# A helical minibinder against a Dickeya gp53-like domain

A tryptophan on a β-strand, with isoleucines nearby, is the most distinctive feature of this site on a gp53-like domain-containing protein from Dickeya.

Target sequence: MNGYQVLPSGIIIQWGVGKTLAAGVINQTFPIVYPNNFFSVVITENNSVGWNYTGVTVYGQSNSTKEMLKGYGAFVRNGGSVEFSSDISYQFIAIGN

Starting binder sequence: SRKAKLEKARELLVKFLEKLKGDSDEEEMIEAMPILQKYMQLMKQVGMPFPVSEAMKNEDMSFIDMLEALLKKLEEEIKKS

This is the structural model for those sequences.
């Protein structure tokens, strides 16, 4: 479930789940537009079906805006291959104001 | 060891919760995000990944309430270790 919470300080935490687009692209709309600034995000694997140790996922944000988490995700397989592919599941927790 | 990772994860989660519950400013919260990231990495390593979509199914649960529930589960796991 994607959502947000406004803290007493005025910091806004937003969270959600998504899947990468073609070439590992992340274009993830935040639940709300940050009124002032996007500050930071943690992006991690979202494997709710069960664990599979055929590889790991890695993520990074780049050029995110007040409206949208932007970045990339990739699957790093055992043996070292790196795949920037679609449908890599992620979850995120962002902060801003 | 697994127990050492669990105990460190608990320490980090408590610290992150203190920042969320406190009157932390922008800079303090930005500095707290690596703590959350390390906590999530340790939980993945011990086979207890952070399931934001699963944990937030309860519409009446705040983000802080969800982390408090995760802390209790982690404490139970440490007792088993």
């Amino acid at each position: 479930m994607n959502g947000y919470q406004v803290l007493p300080s005025g910091i806004i935490i937003q969270w959600g789940v998504g899947k990468t687009l073609a070439a590992g692209v992340i274009n993830q709309t935040f639940p709300i537009v940050y009124p002032n600034n996007f500050f930071s995000v943690v992006i991690t694997e979202n494997n709710s079906v069960g664990w599979n140790y055929t590889g790991v996922t890695v993520y990074g944000q780049s050029n995110s805006t007040k409206e949208m988490l932007k970045g990339y995700g990739a699957f790093v397989r055992n043996g070292g291959s790196v795949e920037f592919s679609s449908d890599i599941s992620y979850q995120f927790i962002a902060i801003g104001n | 060891s697994r127990k050492a990772k669990l105990e460190k994860a608990r320490e980090l989660l408590v610290k992150f919760l203190e920042k969320l519950k406190g009157d932390s400013d922008e800079e303090e919260m930005i500095e707290a995000m690596p703590i959350l990231q390390k906590y999530m990495q340790l939980m993945k390593q011990v086979g207890m990944p952070f399931p934001v979509s699963e944990a937030m199914k309860n519409e009446d649960m705040s983000f802080i309430d969800m982390l408090e529930a995760l802390l209790k589960k982690l404490e139970e796991e440490i007792k088993k270790s």

That tryptophan, Trp15, meets binder helices 3 and 4, while binder helix 2 runs from target Phe39 to Glu45. All structures are computed, and changes in binding reflect a model's assessment of each interface, not measurement. Each variant is made from the best design so far, the current lead, and compared with it.

## Helices 2 and 3 along the sheet

The first variant changes binder Lys44 to Arg and Ser53 to Leu. Lys44 forms a salt bridge with target Glu45 and packs against Trp51, while Ser53 only grazes Met1, Val17, Asn46 and Gln91. The pair is predicted to be neutral for binding and is set aside. Arg44 keeps Trp51 but loses the salt bridge, and Leu53 makes only glancing contacts, so the larger side chains seem to add little.

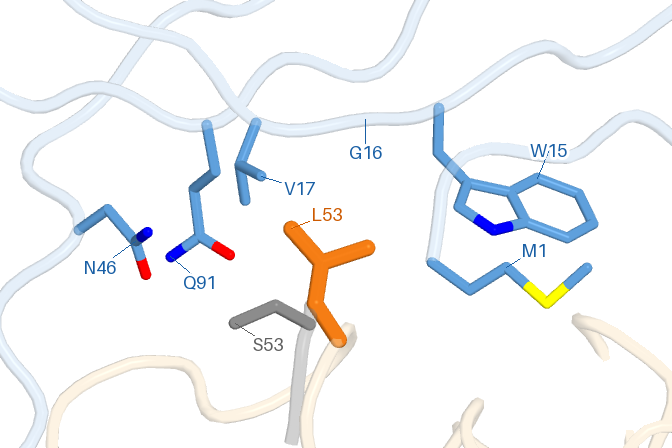
Ser53 to Leu near target Met1, Val17 and Gln91, with the old side chain gray, the new one orange and target residues blue. Throughout, dashed lines are the polar contacts of just the one model drawn; some don't hold up in repeat predictions, and the text doesn't count them.

Consider binder Met40 to Ile with Ala69 to Asn. Met40 rests on target Thr44 and Ile93, whereas Ala69, in helix 4, has no stable target contact. This variant is predicted to improve binding and becomes the current lead. The shorter, branched Ile40 retains only Thr44, and Asn69 stays off the interface. These contacts do not explain the gain, and neither change can be credited alone.

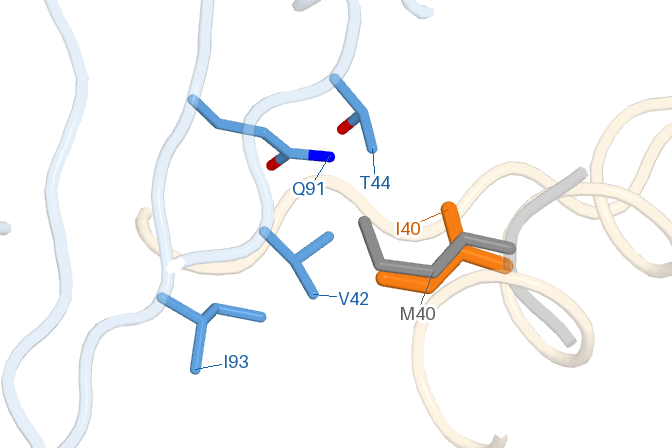
Met40 to Ile beside target Thr44 and Ile93.

Binder Pro49 to Ile alters a loop residue with no lasting hold on the target. The change is probably neutral in the model and is not kept. Ile49 merely brushes target Ser48 and Gln91, polar neighbours that presumably offer a hydrophobic side chain little.

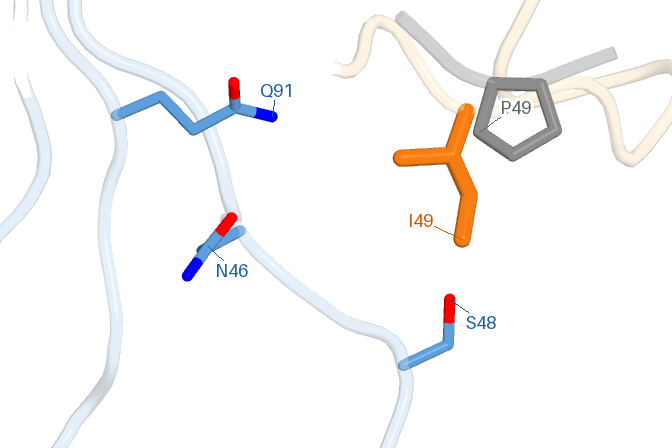
Pro49 to Ile near target Ser48 and Gln91.

Binder Gln37 to Glu puts a charge on a residue that packs against target Val42. In predicted binding it matches the current lead, which stays. Glu37 makes the same contact, suggesting that it depends on the carbon stem both side chains share.

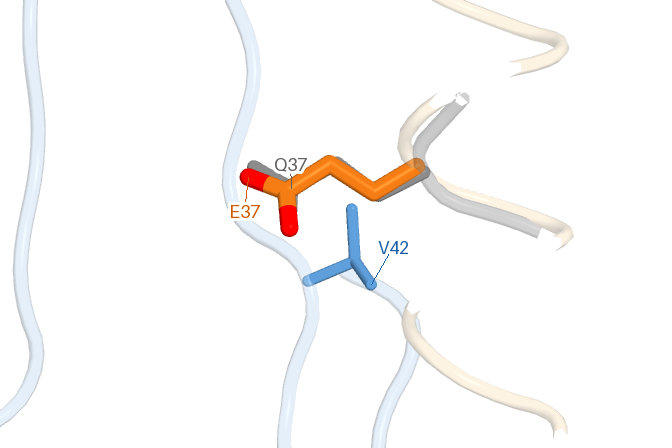
Gln37 to Glu against target Val42.

The next variant combines binder Val52 to Asn with Ser53 to Leu. Val52 packs on target Trp15, Gln91 and Ile93 and makes a backbone hydrogen bond to Gln91. Ser53 now lies against Met1, with a bond between their backbones. The pair is expected to be neutral and is dropped. Polar Asn52 largely withdraws, and Leu53 takes over the valine's packing and hydrogen bond. The segment apparently shifts by a residue, keeping a hydrophobic side chain on the patch.

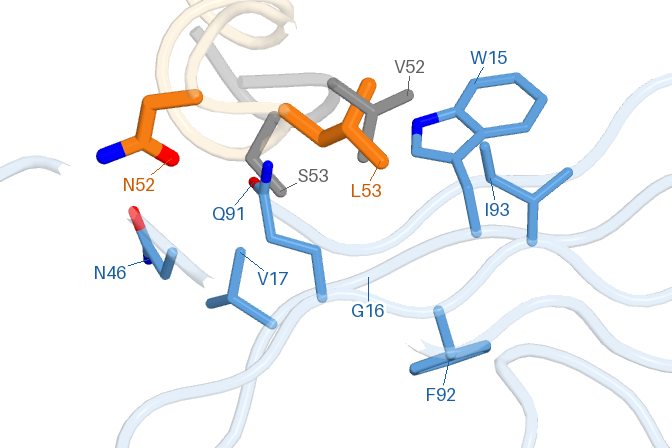
Val52 to Asn and Ser53 to Leu near target Trp15, Gln91 and Ile93.

Binder Ile30 to Trp enlarges a helix 2 residue that leans on target Phe39. This change tends to worsen predicted binding and is rejected. Trp30 keeps Phe39 and also reaches Ser40, but its bulky ring may disturb how the helix sits.

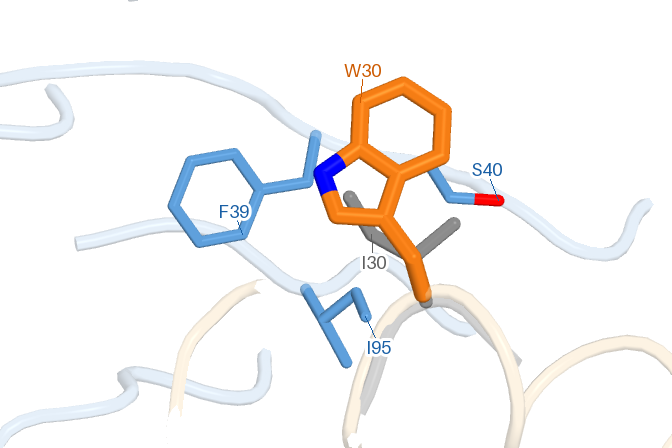
Ile30 to Trp beside target Phe39 and Ser40.

Binder Pro34 to Gly is paired with Ser53 to Leu. Pro34 has no steady target partner, while Ser53 packs and hydrogen bonds with target Met1. The model rates this as probably neutral, so the current lead remains. Gly34 stays clear of the target, and Leu53 exchanges Met1 for Val17, plausibly an even trade.

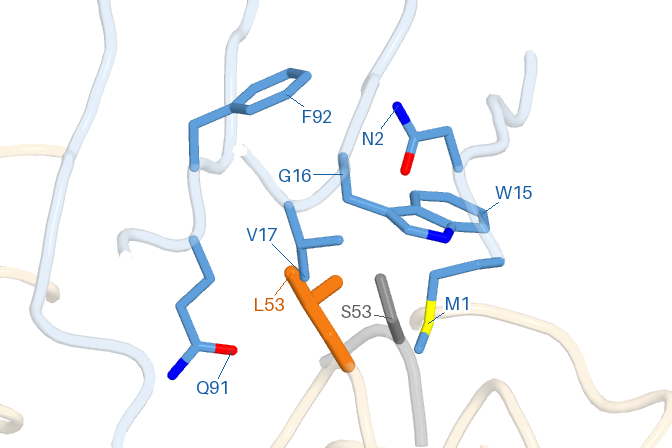
Ser53 to Leu near target Met1 and Val17.

Another variant joins binder Lys44 to Arg, Val52 to Asn and Ser53 to Leu. The original residues engage target Glu45, the Trp15 patch and Met1, respectively. The set is computed to be level with the current lead and is not adopted. Arg44 preserves the salt bridge, and Leu53 again replaces the valine on Trp15, Gln91 and Ile93 as Asn52 retreats. The interface thus seems to keep much the same chemistry.

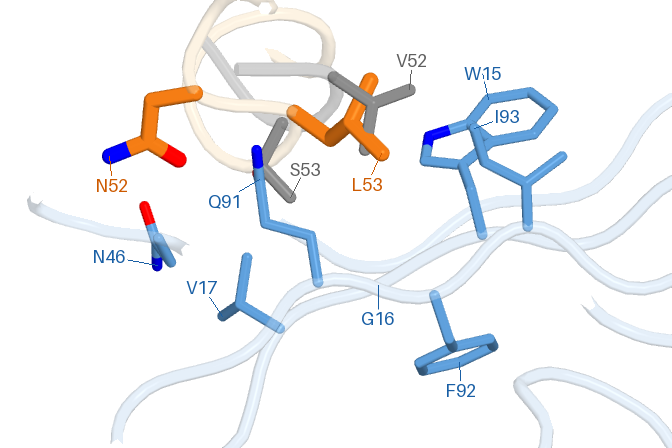
Val52 to Asn and Ser53 to Leu at target Trp15, Gln91 and Ile93.

## Helix 4 and the surroundings of Trp15

Binder Phe63 to Trp concerns a residue that packs on target Ile13, Trp15 and Ile93 and makes a backbone hydrogen bond to Gln5. It is a predicted upgrade to binding and gives the new current lead. Trp63 retains those contacts and also packs against Gln5, while binder Met61 gains a backbone hydrogen bond to that glutamine. The larger ring probably covers this mostly hydrophobic surface more fully.

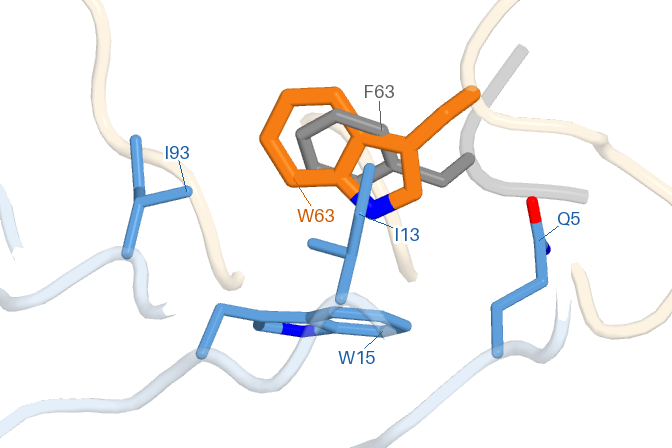
Phe63 to Trp among target Gln5, Ile13, Trp15 and Ile93.

Consider next binder Lys44 to Arg, Ser53 to Leu and Asn58 to Phe. Lys44 contacts target Glu45 and Trp51, Ser53 contacts Met1, and the loop residue Asn58 has no consistent partner. Together they improve predicted binding, and all are carried forward. Arg44 keeps the packing and salt bridge, Leu53 spans Met1 and Val17, and Phe58 forms no steady contact. Extra hydrophobic packing may help, but the changes at 44 and 53 were neutral in the starting design, and the source of the gain is unresolved.

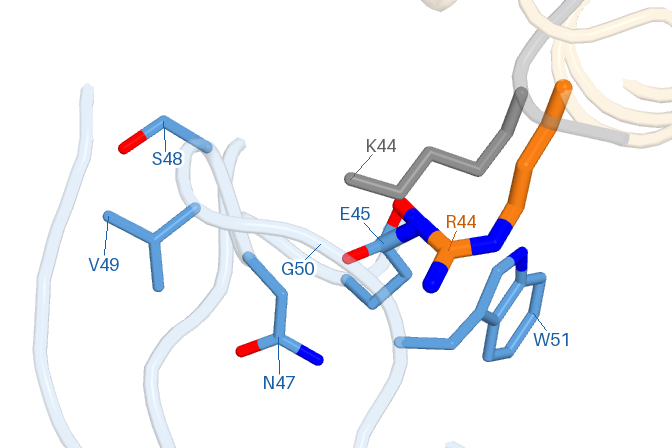
Lys44 to Arg beside target Glu45 and Trp51.

Binder Met56 to Ile comes with Trp63 to Phe. Both original residues lie against target Trp15, and Trp63 also packs on Gln5, Ile13 and Ile93. The model marks this as probably a far worse binder, and it is discarded. Ile56 leaves Trp15 and only skims Met1, Phe63 stops packing on Gln5, and binder Val52 loses Trp15 and Ile93. Thinner coverage of the patch is a likely cause, though this variant cannot separate the changes.

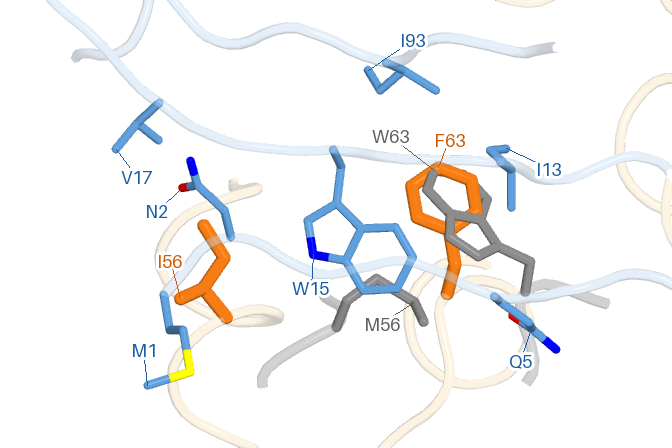
Met56 to Ile and Trp63 to Phe around target Met1, Gln5 and Trp15.

Binder Lys38 to Glu, at a helix 2 position without stable target contact, accompanies Trp63 to Phe, on the patch around target Trp15. Predicted binding falls far below that of the current lead, which is retained. Glu38 remains off the interface, Phe63 gives up the Gln5 packing, and binder Leu53 releases Met1 and Val17. The smaller ring is the likelier cause, although the charge reversal may contribute.

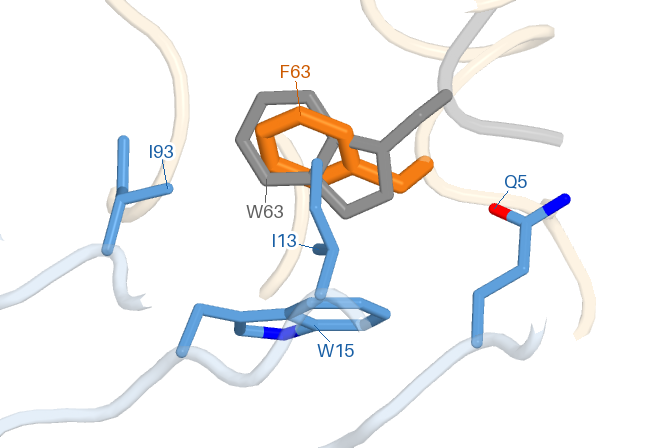
Trp63 to Phe near target Gln5, Ile13, Trp15 and Ile93.

A further variant changes binder Val52 to Asn, Trp63 to Phe and Leu67 to Gly. Val52 and Trp63 share target Trp15 and Ile93, while Leu67 has no regular target contact. The set is an expected downgrade to binding and is not kept. Asn52 pulls away, Phe63 lacks the Gln5 packing, and Gly67 stays out of contact. Binder Leu53 moves onto Trp15, which may cushion the loss.

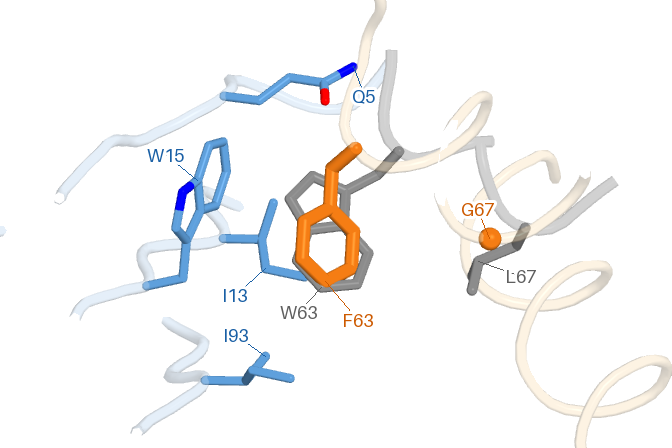
Trp63 to Phe and Leu67 to Gly, with target Gln5, Ile13, Trp15 and Ile93.

Binder Trp63 to Phe alone tests the ring that covers target Gln5, Ile13, Trp15 and Ile93. It greatly worsens predicted binding, so the tryptophan stays. Besides the Gln5 packing, binder Met61 loses its hydrogen bond and Val52 slips off Trp15 and Ile93. This change is sufficient for a large drop, perhaps because the tryptophan also steadies its neighbours.

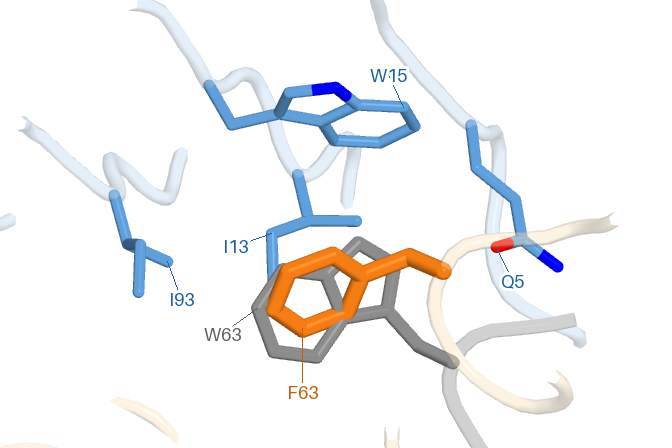
Trp63 to Phe against target Gln5, Ile13, Trp15 and Ile93.

Binder Met48 to Val shortens a loop residue that makes no steady contact with the target. The model points to a probably weaker binder, and the change is dropped. Val48 is likewise out of contact, but binder Phe50 and Val52 lose interactions with target Gln91, and Leu53 leaves Met1. The methionine may help position this stretch from within the binder.

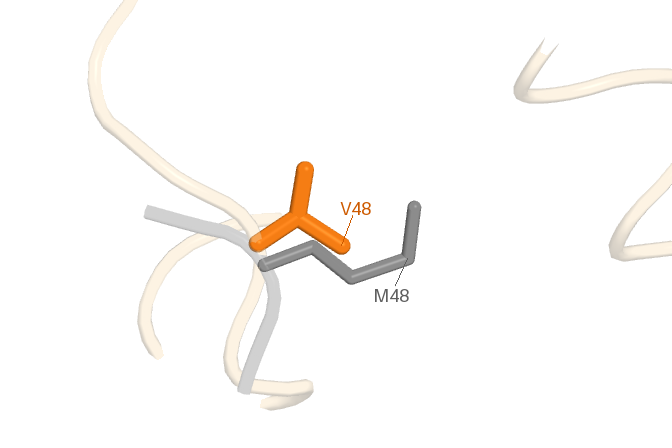
Met48 to Val, with no target residue near enough to draw.

Binder Trp63 to Phe, on the target's Trp15 patch, is combined with Glu75 to Asp, at a helix 4 position with no stable target partner. In the prediction, the pair falls well short of the current lead and is rejected. Asp75 stays off the interface, Phe63 lacks the Gln5 packing, and binder Val52 again loses Trp15 and Ile93. Removing the tryptophan probably accounts for the result.

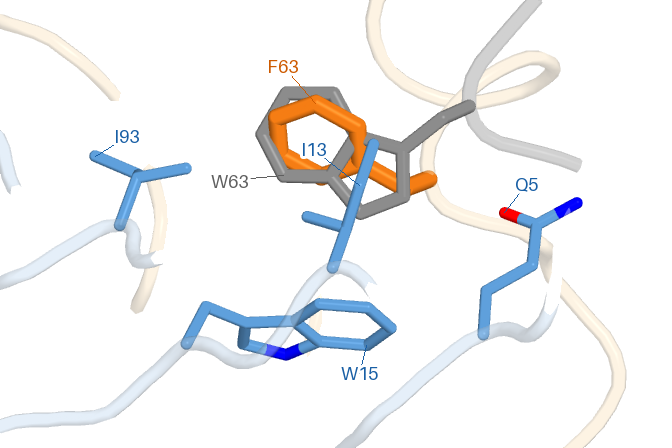
Trp63 to Phe beside target Gln5, Ile13, Trp15 and Ile93.

## The assembled interface

The best design carries Ile40, Arg44, Leu53, Phe58, Trp63 and Asn69. It is predicted to bind far better than the starting design, with a confidently modelled interface.

Final binder sequence: SRKAKLEKARELLVKFLEKLKGDSDEEEMIEAMPILQKYIQLMRQVGMPFPVLEAMKFEDMSWIDMLENLLKKLEEEIKKS

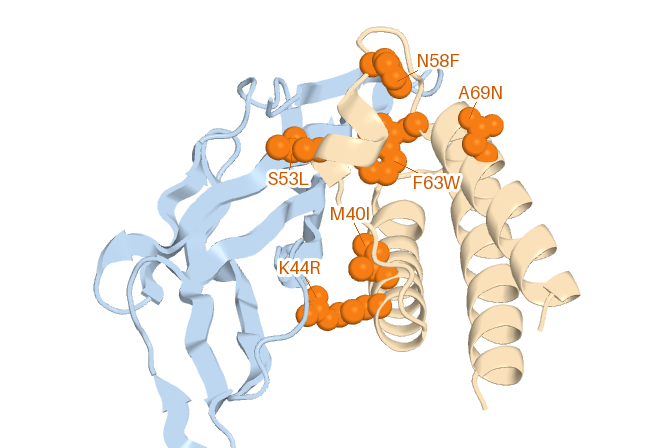
The final complex, with the target pale blue, the binder pale orange and side chains that differ from the start as orange spheres.

The predictions favor broad hydrophobic coverage of target Ile13, Trp15 and Ile93, most clearly through tryptophan at binder position 63, which also reaches Gln5. Binder Val52 and Met56 share Trp15, Leu53 covers Met1 and Val17, and backbone hydrogen bonds secure target Gln5 and Gln91.

Along helix 2, the favored design places hydrophobic Met29, Ile30, Met33, Leu36 and Ile40 against the sheet. A positive side chain at binder position 44 pairs with target Glu45, and position 37 accepts Gln or Glu.

The predictions argue against shrinking binder Trp63 to Phe, enlarging Ile30 to Trp, or replacing Met48 with Val, even though Met48 has no steady target contact. Asn at position 52 appears tolerated when Leu53 takes over the hydrophobic patch.